# Side chains at the interface of a minibinder and a radical SAM protein

Our target was a radical SAM domain protein from Aquificota.

Target sequence: MRYIFGPVFSRRLGLSLGVDLVPHKICSMDCLYCEVGPTTEKTVERAEYVPLSGVKAELDEFLAFKPELDFITFSGYGEPTLHSGLGELVRYLKENYPDYRLALLTNATLLYRDDVIEDVKGIDVVLPSLDAATQPTFEKLNRPVKGLMVDDVIAGIGRLIKECDCQTWVETLFVKGINDSPEEVEKLGEVIHALKPHKWQLNTVARPPAYGVEGLSYEELKGIADRVGYPNTEIVARGGVKRRKLPLPDLKEEIYNLVVRRPCPLEEISDALGVSPEEVERAVEELKREGRVKELLFGGEPYVKGLSG

Starting minibinder: MVDLEELRKKTFELKGLYAIYMAVYEAWEEVEEEGGSDESYPHYSDEEFRDRLLRLARSMRRVADEIEELLR

Modelled complex:
């Protein structure tokens, strides 16, 4: 399959069949956190980036056996609203496969445009991103096409909520030291309260992203949610980080094997092994008493180094 | 006589069913590792995971039987 992918299981949408209309990371932005990687073509020009006939043929083939799906979702490598045929495809699916709900993941940068807002009518759930309330933060974090304004993104989400019969779940992805300042959070909160989305979803970096940015803890996200106080707020940042329960001897050996290869800070050990920082610290203290590791300060940060001995 | 067009359709259906089965199975396994099937996957209870996998397994068996009949 060239144009559809999965199905995948997502926290927000359950079992979802993906539709990738815009290949090769063609996007209106080059976000620091994007898991797809760097944008290969930064543009706001709409075009038929893949042939709609091919997309319809693949959907027809996959949906022919009537699989149980929670959503068919427009997402993928690039920004789906850049595809000039998006509206035609939405109508095709609603007419020919009415038992399936449609979702759209979008950076929202084109939603202020009449042609784009018309194309998304008929979608059941739209998940627009809003990561900044101020232009400097928008430029730093999302790195948009020159001349693209965060106020246009906000206006487009406003049009979506007012003009479409969809659920609107606004996502904010927080990156430590970039869009998480008290001042930026306050302004984001004012915008969210004014827009009144059906949900506000807080996310952060959980995996190595395109540009090596750092995520927030659950407690930091909860603090933001509590400070803003929007009633339909969810923290969705649970991907990728799992907490394992390992017997102490097994944990000690895994830590040793990791840090003998290269020195690591405690946080990196916790993340790499999926074990709580408290358990890692306890195990490291035992390894130190046994003479198997030592702590080093490197730029004021403690690192753990394995001793070959 | 083997109808290659029909065989292709059933072969693709089986592949699709298996992909869906793996997606649901891996999600359930992840939920069990996290200590329960609640907040992480709000669309699915343990009963829903089990029921979906059961229906998928039955569908894969049906399609496999159909492929066998086509190849006889």
């Amino acid at each position: 399959m060239r144009y559809i992918f999965g199905p995948v299981f997502s926290r927000r949408l359950g079992l979802s069949l993906g539709v990738d209309l815009v290949p090769h990371k063609i996007c209106s932005m080059d976000c620091l956190y994007c898991e797809v990687g760097p944008t290969t073509e930064k543009t706001v020009e709409r075009a038929e980036y893949v042939p709609l006939s091919g997309v319809k043929a693949e959907l027809d083939e996959f949906l022919a056996f009537k699989p149980e799906l929670d959503f068919i979702t427009f997402s993928g490598y690039g920004e789906p609203t850049l595809h000039s045929g998006l509206g035609e495809l939405v109508r095709y699916l609603k007419e020919n496969y009415p038992d399936y709900r449609l979702a759209l993941l979008t950076n929202a940068t084109l939603l202020y445009r009449d042609d784009v807002i018309e194309d998304v009518k008929g979608i059941d759930v739209v998940l627009p991103s809003l990561d900044a309330a101020t232009q400097p933060t928008f430029e730093k974090l999302n790195r948009p096409v020159k001349g693209l304004m965060v106020d246009d993104v906000i206006a487009g989400i406003g049009r979506l909520i007012k003009e479409c019969d969809c659920q609107t779940w606004v996502e904010t992805l927080f990156v430590k030291g970039i869009n998480d300042s008290p001042e930026e959070v306050e302004k984001l909160g004012e915008v969210i309260h004014a827009l009144k989305p059906h949900k506000w979803q807080l996310n952060t970096v959980a995996r190595p992203p395109a540009y090596g940015v750092e995520g927030l803890s659950y407690e930091e996200l909860k603090g933001i949610a509590d400070r803003v106080g929007y009633p339909n707020t969810e923290i969705v940042a649970r991907g990728g980080v799992k907490r394992r329960k390992l017997p102490l001897p097994d944990l000690k050996e895994e830590i040793y094997n990791l840090v003998v290869r290269r020195p690591c800070p405690l946080e990196e050990i916790s993340d790499a092994l999926g074990v709580s920082p408290e358990e890692v610290e306890r195990a490291v203290e035992e390894l130190k008493r046994e003479g198997r590791v030592k702590e080093l300060l490197f730029g004021g940060e403690p690192y753990v180094k394995g001793l070959s001995g | 006589m083997v109808d290659l067009e029909e065989l292709r359709k059933k072969t693709f259906e089986l592949k699709g069913l298996y992909a869906i089965y793996m997606a649901v199975y891996e999600a359930w396994e992840e939920v069990e590792e996290e200590g329960g099937s609640d907040e992480s996957y709000p669309h699915y209870s343990d009963e829903e995971f089990r029921d979906r996998l059961l229906r998928l397994a039955r569908s894969m068996r049906r399609v496999a039987d159909e492929i066998e009949e086509l190849l006889r």

Every structure and outcome you will meet here was computed, and none was confirmed by experiment.

## The first helix and the target's Phe65

Let's begin with I20M, in the binder's first helix, where Ile20 rested against the target's Pro7, Phe62, Phe65 and Pro67. This swap was predicted to strengthen binding, and the variant became the baseline. The binder shifted, and Met20 traded Phe62 for the target's Leu15 and Glu68. Binder Ala23 also met target Val8, while binder Tyr44 lost its hydrogen bond to target Asp70. A longer, unbranched side chain probably followed this largely nonpolar surface more easily.

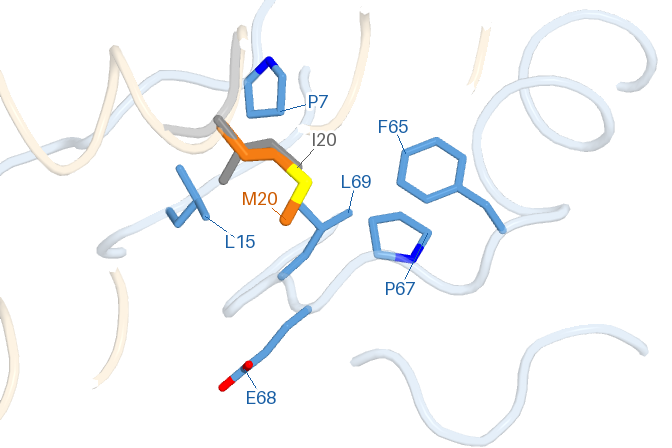
I20M, with the old side chain in gray, the new one in orange, and target Pro7, Leu15, Phe65, Pro67, Glu68 and Leu69 in blue. Dashes in these pictures mark polar contacts in a single prediction; the text counts only contacts that most of the models share.

Now consider E13M, at a binder glutamate that lay against the target's Phe65. The variant underperformed the baseline in silico. Methionine touched the same ring and found no new partner, so the contacts left the decline unexplained.

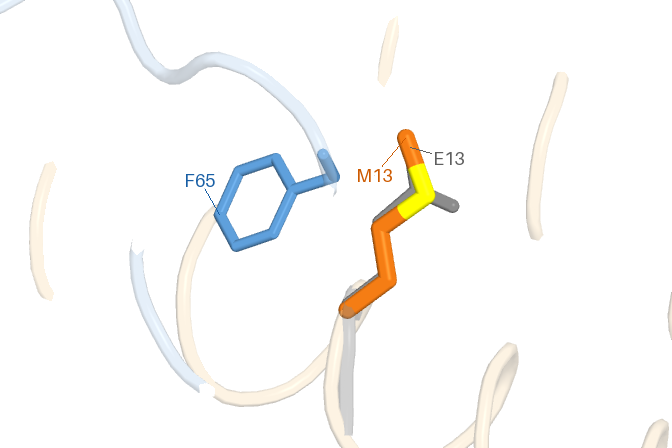
E13M beside target Phe65.

## Charged and nonpolar contacts on both helices

The next variant combined E34A and R55E. Binder Glu34 had formed a salt bridge with target Arg11, and binder Arg55, in the second helix, another with target Glu68. The modelled interface deteriorated. In a shifted pose, Ala34 had no lasting partner, and Glu55 put a negative charge next to Glu68. Lost bridges and repulsion plausibly outweighed the hydrogen bonds gained elsewhere, though we cannot divide the blame between the swaps.

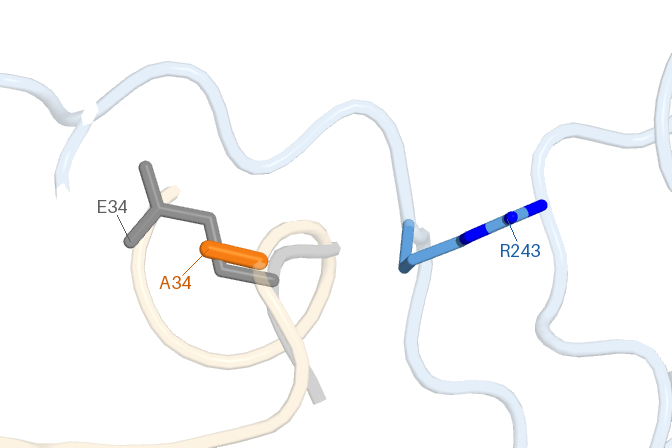
E34A, shown with target Arg243.

What about G16A with V31A? In the first helix, Gly16 only grazed the target's Phe62 and Phe65, and Val31 had no consistent contact. This pair outperformed the baseline in silico and was carried forward alongside Met20. Ala16 settled against both rings, while Ala31 stayed out of contact. The added methyl may have filled a small gap, and alanine also favors helices, but neither swap was tested alone.

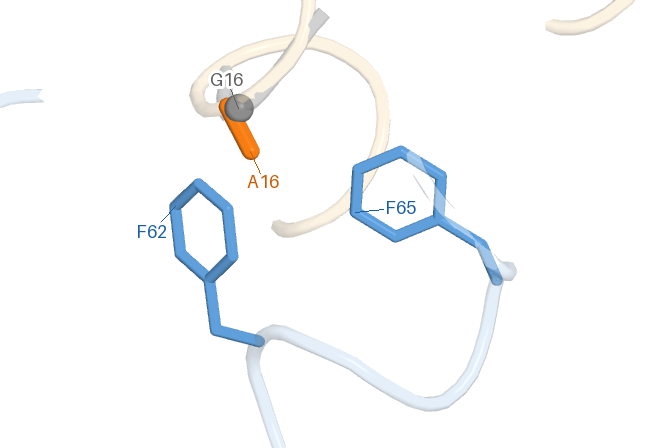
G16A with target Phe62 and Phe65.

Then came L17I with R52Y. Binder Leu17 touched target Phe65, while binder Arg52 lay against target Phe9 and formed a salt bridge with Asp70. Together the swaps were predicted to weaken binding. Ile17 still met Phe65, and Tyr52 reached the target's Phe9, Leu15 and Glu68 and hydrogen-bonded to Asp70. That neutral bond may have been a poor substitute for a charge pair, or the beta-branched isoleucine may have suited the helix less.

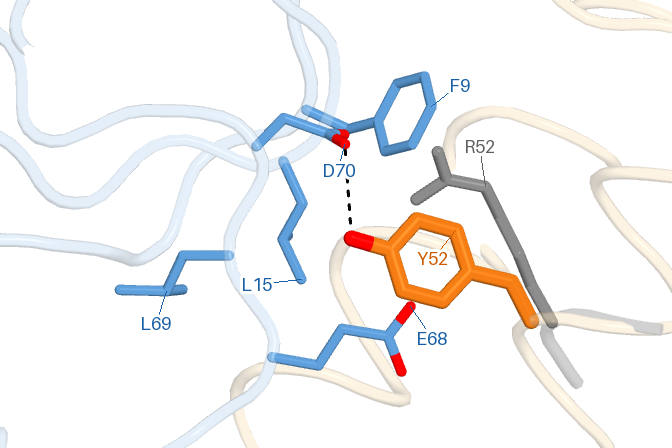
R52Y among target Phe9, Leu15, Glu68, Leu69 and Asp70.

## Around the target's aromatic rings

E13L and F49Y changed the binder's Glu13, which touched target Phe65, and its Phe49, which touched target Phe9 from the second helix. The modelled interface deteriorated sharply. Both new side chains kept those partners, but the binder moved, and its Val24, Tyr41 and Arg52 all lost Phe9, even as its Tyr44 gained hydrogen bonds. Perhaps the added hydroxyl was hard to accommodate near Phe9, although the leucine could also have contributed.

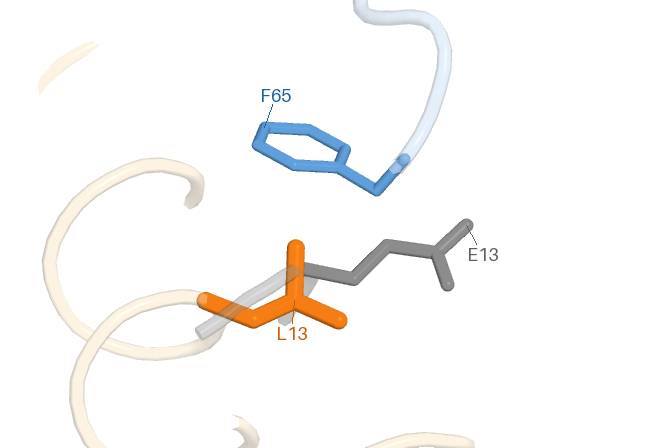
E13L beside target Phe65.

R52M altered only the binder arginine that touched target Phe9 and paired with Asp70. It was predicted to destabilize the complex. Methionine kept Phe9 and added target Leu15, but could not pair with Asp70, and the bridge from binder Arg8 to target Glu61 disappeared too. As with tyrosine, extra nonpolar contact apparently did not repay the loss of charge.

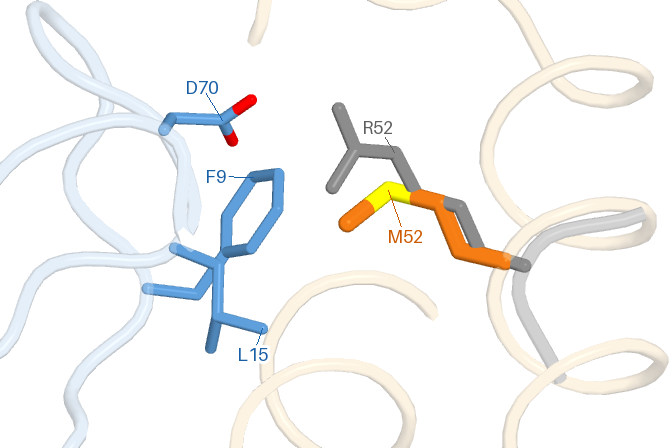
R52M with target Phe9, Leu15 and Asp70.

Back in the first helix, A23G removed the methyl group that sat against the target's Val8. This variant underperformed in silico. Gly23 merely brushed target Phe9, and binder Arg52 came away from that ring. Glycine likely left a small void and made the helix more flexible.

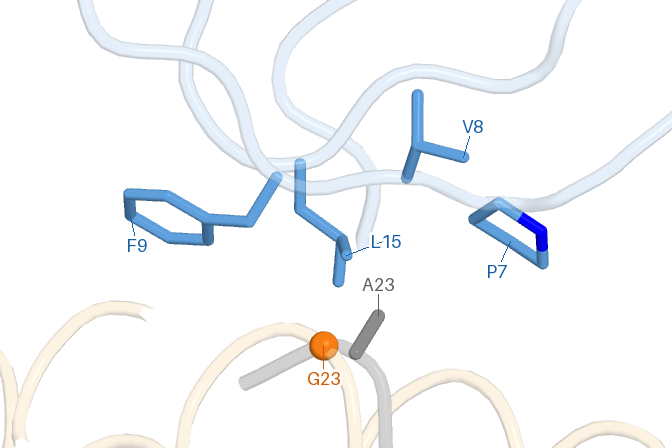
A23G near target Pro7, Val8, Phe9 and Leu15.

Next, A16R was paired with Y41F. Binder Ala16 nestled against target Phe62 and Phe65, and Tyr41, in the binder's loop, leaned on target Phe9 and Arg11. The combination was predicted to impair binding severely. Both replacements kept their partners, yet the pose changed and binder Phe12 lost the target's Met1, Glu61 and Phe62. One reading is that a bulky arginine pried that end of the helix away, though the missing tyrosine hydroxyl may also have mattered.

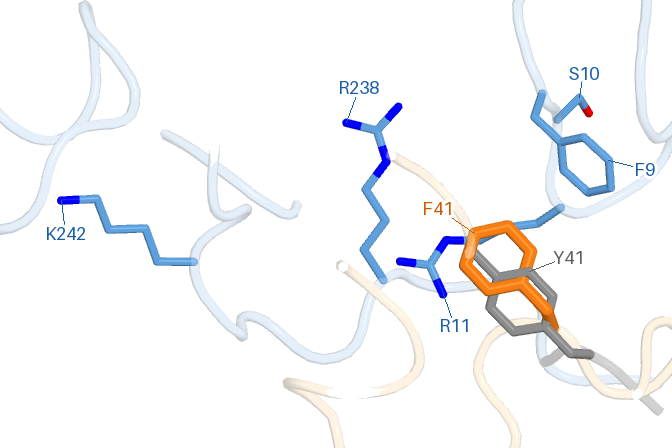
Y41F with target Phe9, Ser10, Arg11, Arg238 and Lys242.

A23N brought us back to the binder alanine beside target Val8. The swap was predicted to weaken binding. Asn23 retained Val8 and hydrogen-bonded to the target backbone at Pro7 and Phe9, while binder Arg52 left Phe9 and gained a bridge to target Glu68. Burying an amide means stripping away its water, and the new bonds may not have covered that cost. Taken with glycine, this suggested a site suited to a small nonpolar group.

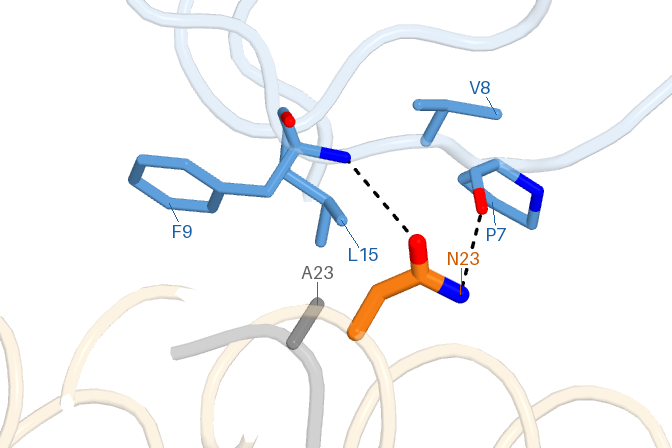
A23N near target Pro7, Val8, Phe9 and Leu15.

## Along the length of the first helix

Take F12L with K15Y. Binder Phe12 spanned the target's Met1, Glu61 and Phe62, whereas binder Lys15 had no regular partner. The variant underperformed the baseline in silico. Leu12 reached only Glu61, and Tyr15 made no lasting contact. Losing the broad aromatic face seemed the likelier cause, although the swaps were not separated.

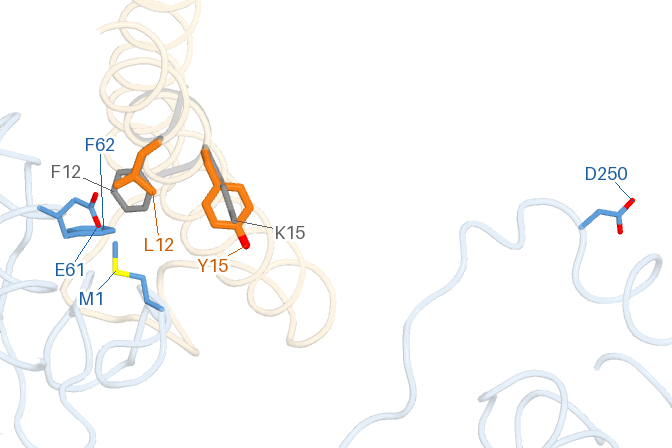
F12L and K15Y, shown with target Met1, Glu61, Phe62 and Asp250.

Further along, E26A replaced a binder glutamate with no persistent target contact. Predicted binding was essentially unchanged, and the baseline was kept. Alanine found no partner either, so this position probably contributed little to the interface.

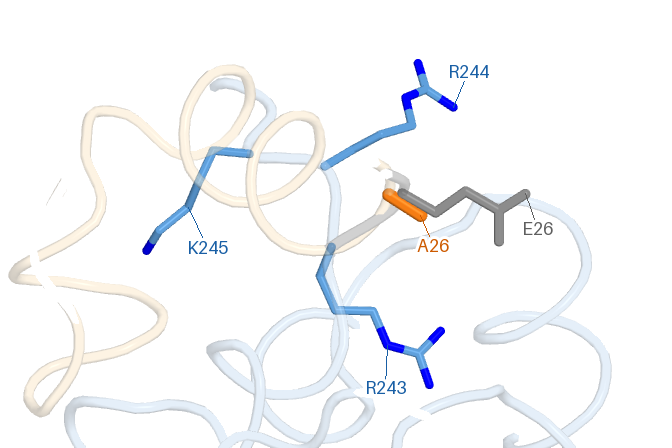
E26A, shown with target Arg243, Arg244 and Lys245.

## The loop and the second helix

F49E put an acid where the binder's Phe49 had met the target's Phe9. It was predicted to destabilize the complex greatly. Glu49 hardly reached the ring, binder Tyr41 and Arg52 lost it as well, and binder Glu30 lost its bridge to target Arg11. New contacts elsewhere did not compensate. Together with the earlier tyrosine variant, this suggested that a wholly nonpolar ring here helped organize the cluster around Phe9.

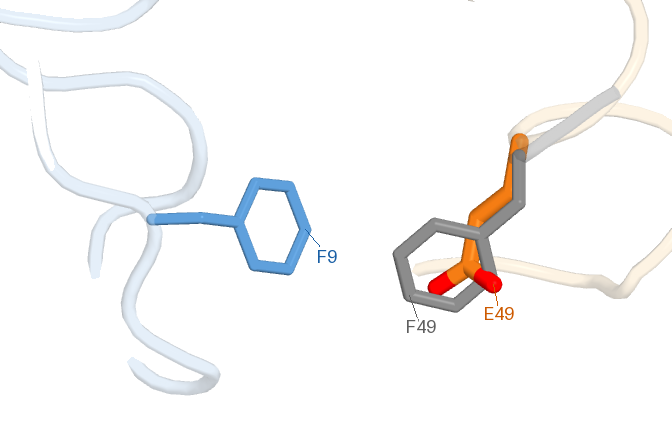
F49E beside target Phe9.

Another variant joined S40W to R52I. Ser40, in the binder's loop, just skimmed target Arg11, while binder Arg52 engaged target Phe9 and Asp70. The modelled interface deteriorated. Trp40 lay against target Arg238, and its backbone hydrogen-bonded to Arg11. However, Ile52 lost Asp70 and scarcely touched Phe9, and binder Glu30 no longer paired with Arg11. That fitted a preference for positive charge at position 52, while leaving tryptophan's own effect unknown.

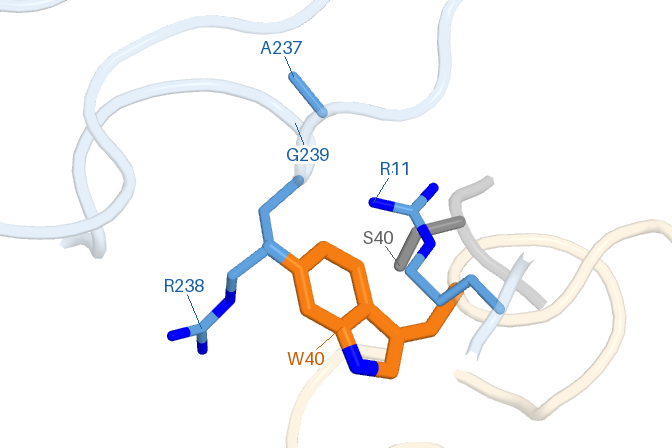
S40W with target Arg11, Ala237, Arg238 and Gly239.

And R55Q, at the binder arginine that paired with target Glu68? It was predicted to impair binding. Glutamine still reached Glu68, now through a neutral hydrogen bond, and binder Arg52 slipped off target Phe9. Both this and the earlier glutamate variant were consistent with Glu68 favoring a positive partner.

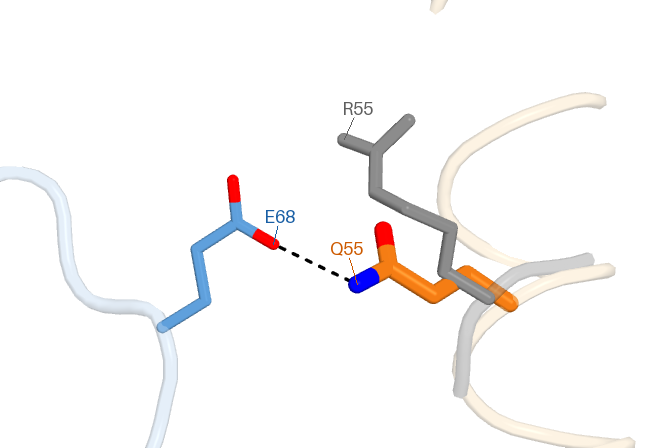
R55Q beside target Glu68.

## Facing the target's Leu15

V24F enlarged a first-helix valine that touched the target's Phe9 and Leu15. The variant underperformed in silico by a wide margin. Phe24 kept both partners, but its neighbors rearranged: binder Tyr44 lost target Gly14 and binder Arg52 lost Phe9, although the binder's loop gained hydrogen bonds to the target. The ring probably crowded a space that valine already filled.

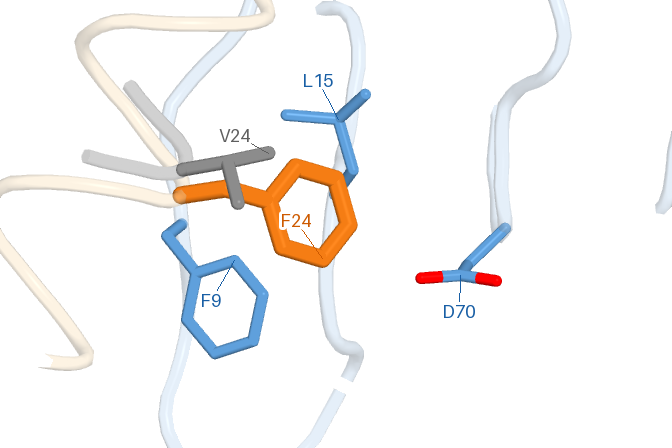
V24F with target Phe9, Leu15 and Asp70.

M20I restored the original residue where binder Met20 now touched the target's Pro7, Leu15, Pro67 and Glu68. The reversal was predicted to weaken binding. Isoleucine held Pro7 and Leu15 and picked up target Phe62, but gave up Pro67 and Glu68, and binder Arg52 again lost target Phe9. This supported the idea that methionine's reach and flexibility suited the site.

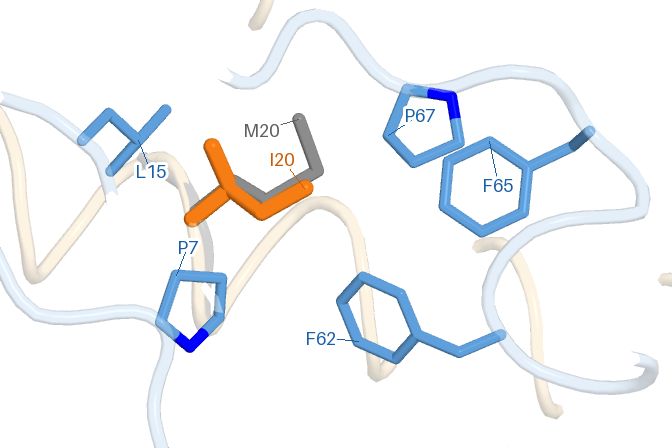
M20I among target Pro7, Leu15, Phe62, Phe65 and Pro67.

## The interface as a whole

The best design carried G16A, I20M and V31A. It far outperformed the starting minibinder in silico, and its interface was predicted with confidence.

Final sequence: MVDLEELRKKTFELKALYAMYMAVYEAWEEAEEEGGSDESYPHYSDEEFRDRLLRLARSMRRVADEIEELLR

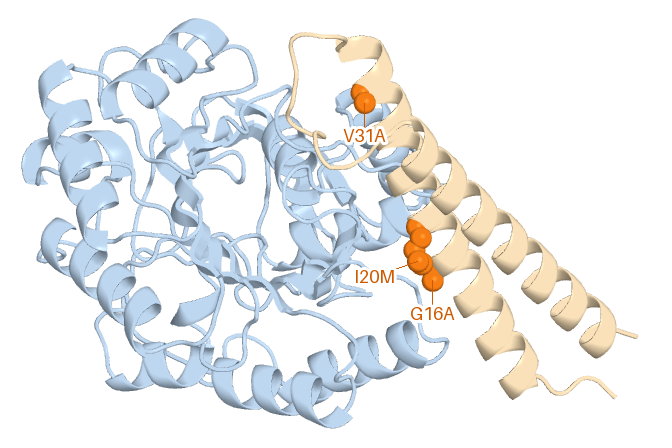
The final complex, with the target in pale blue, the binder in pale orange and the side chains that differ from the start as orange spheres.

So what did this target want from a binder? The predictions favored a closely fitted nonpolar face on the first helix. That meant a broad ring at position 12 against target Met1 and Phe62, a flexible methionine at 20 between target Pro7, Leu15 and Pro67, and small alanines at 16 and 23, although the gain with Ala16 was seen only alongside V31A. Around target Phe9, they favored the binder's compact Val24 and an aromatic cluster of Tyr41, Tyr44 and Phe49.

Beside that core, they favored binder arginines at 52 and 55, facing the target's Asp70 and Glu68. The final model also paired binder Arg8, Glu30 and Glu34 with target Glu61, Arg11 and Arg238, respectively.

The predictions argued against an acid at binder position 49, bulk at 24 and probably at 16, glycine or asparagine at 23, and giving up the positive charge at 52 or 55, even in exchange for a hydrogen bond or more nonpolar contact.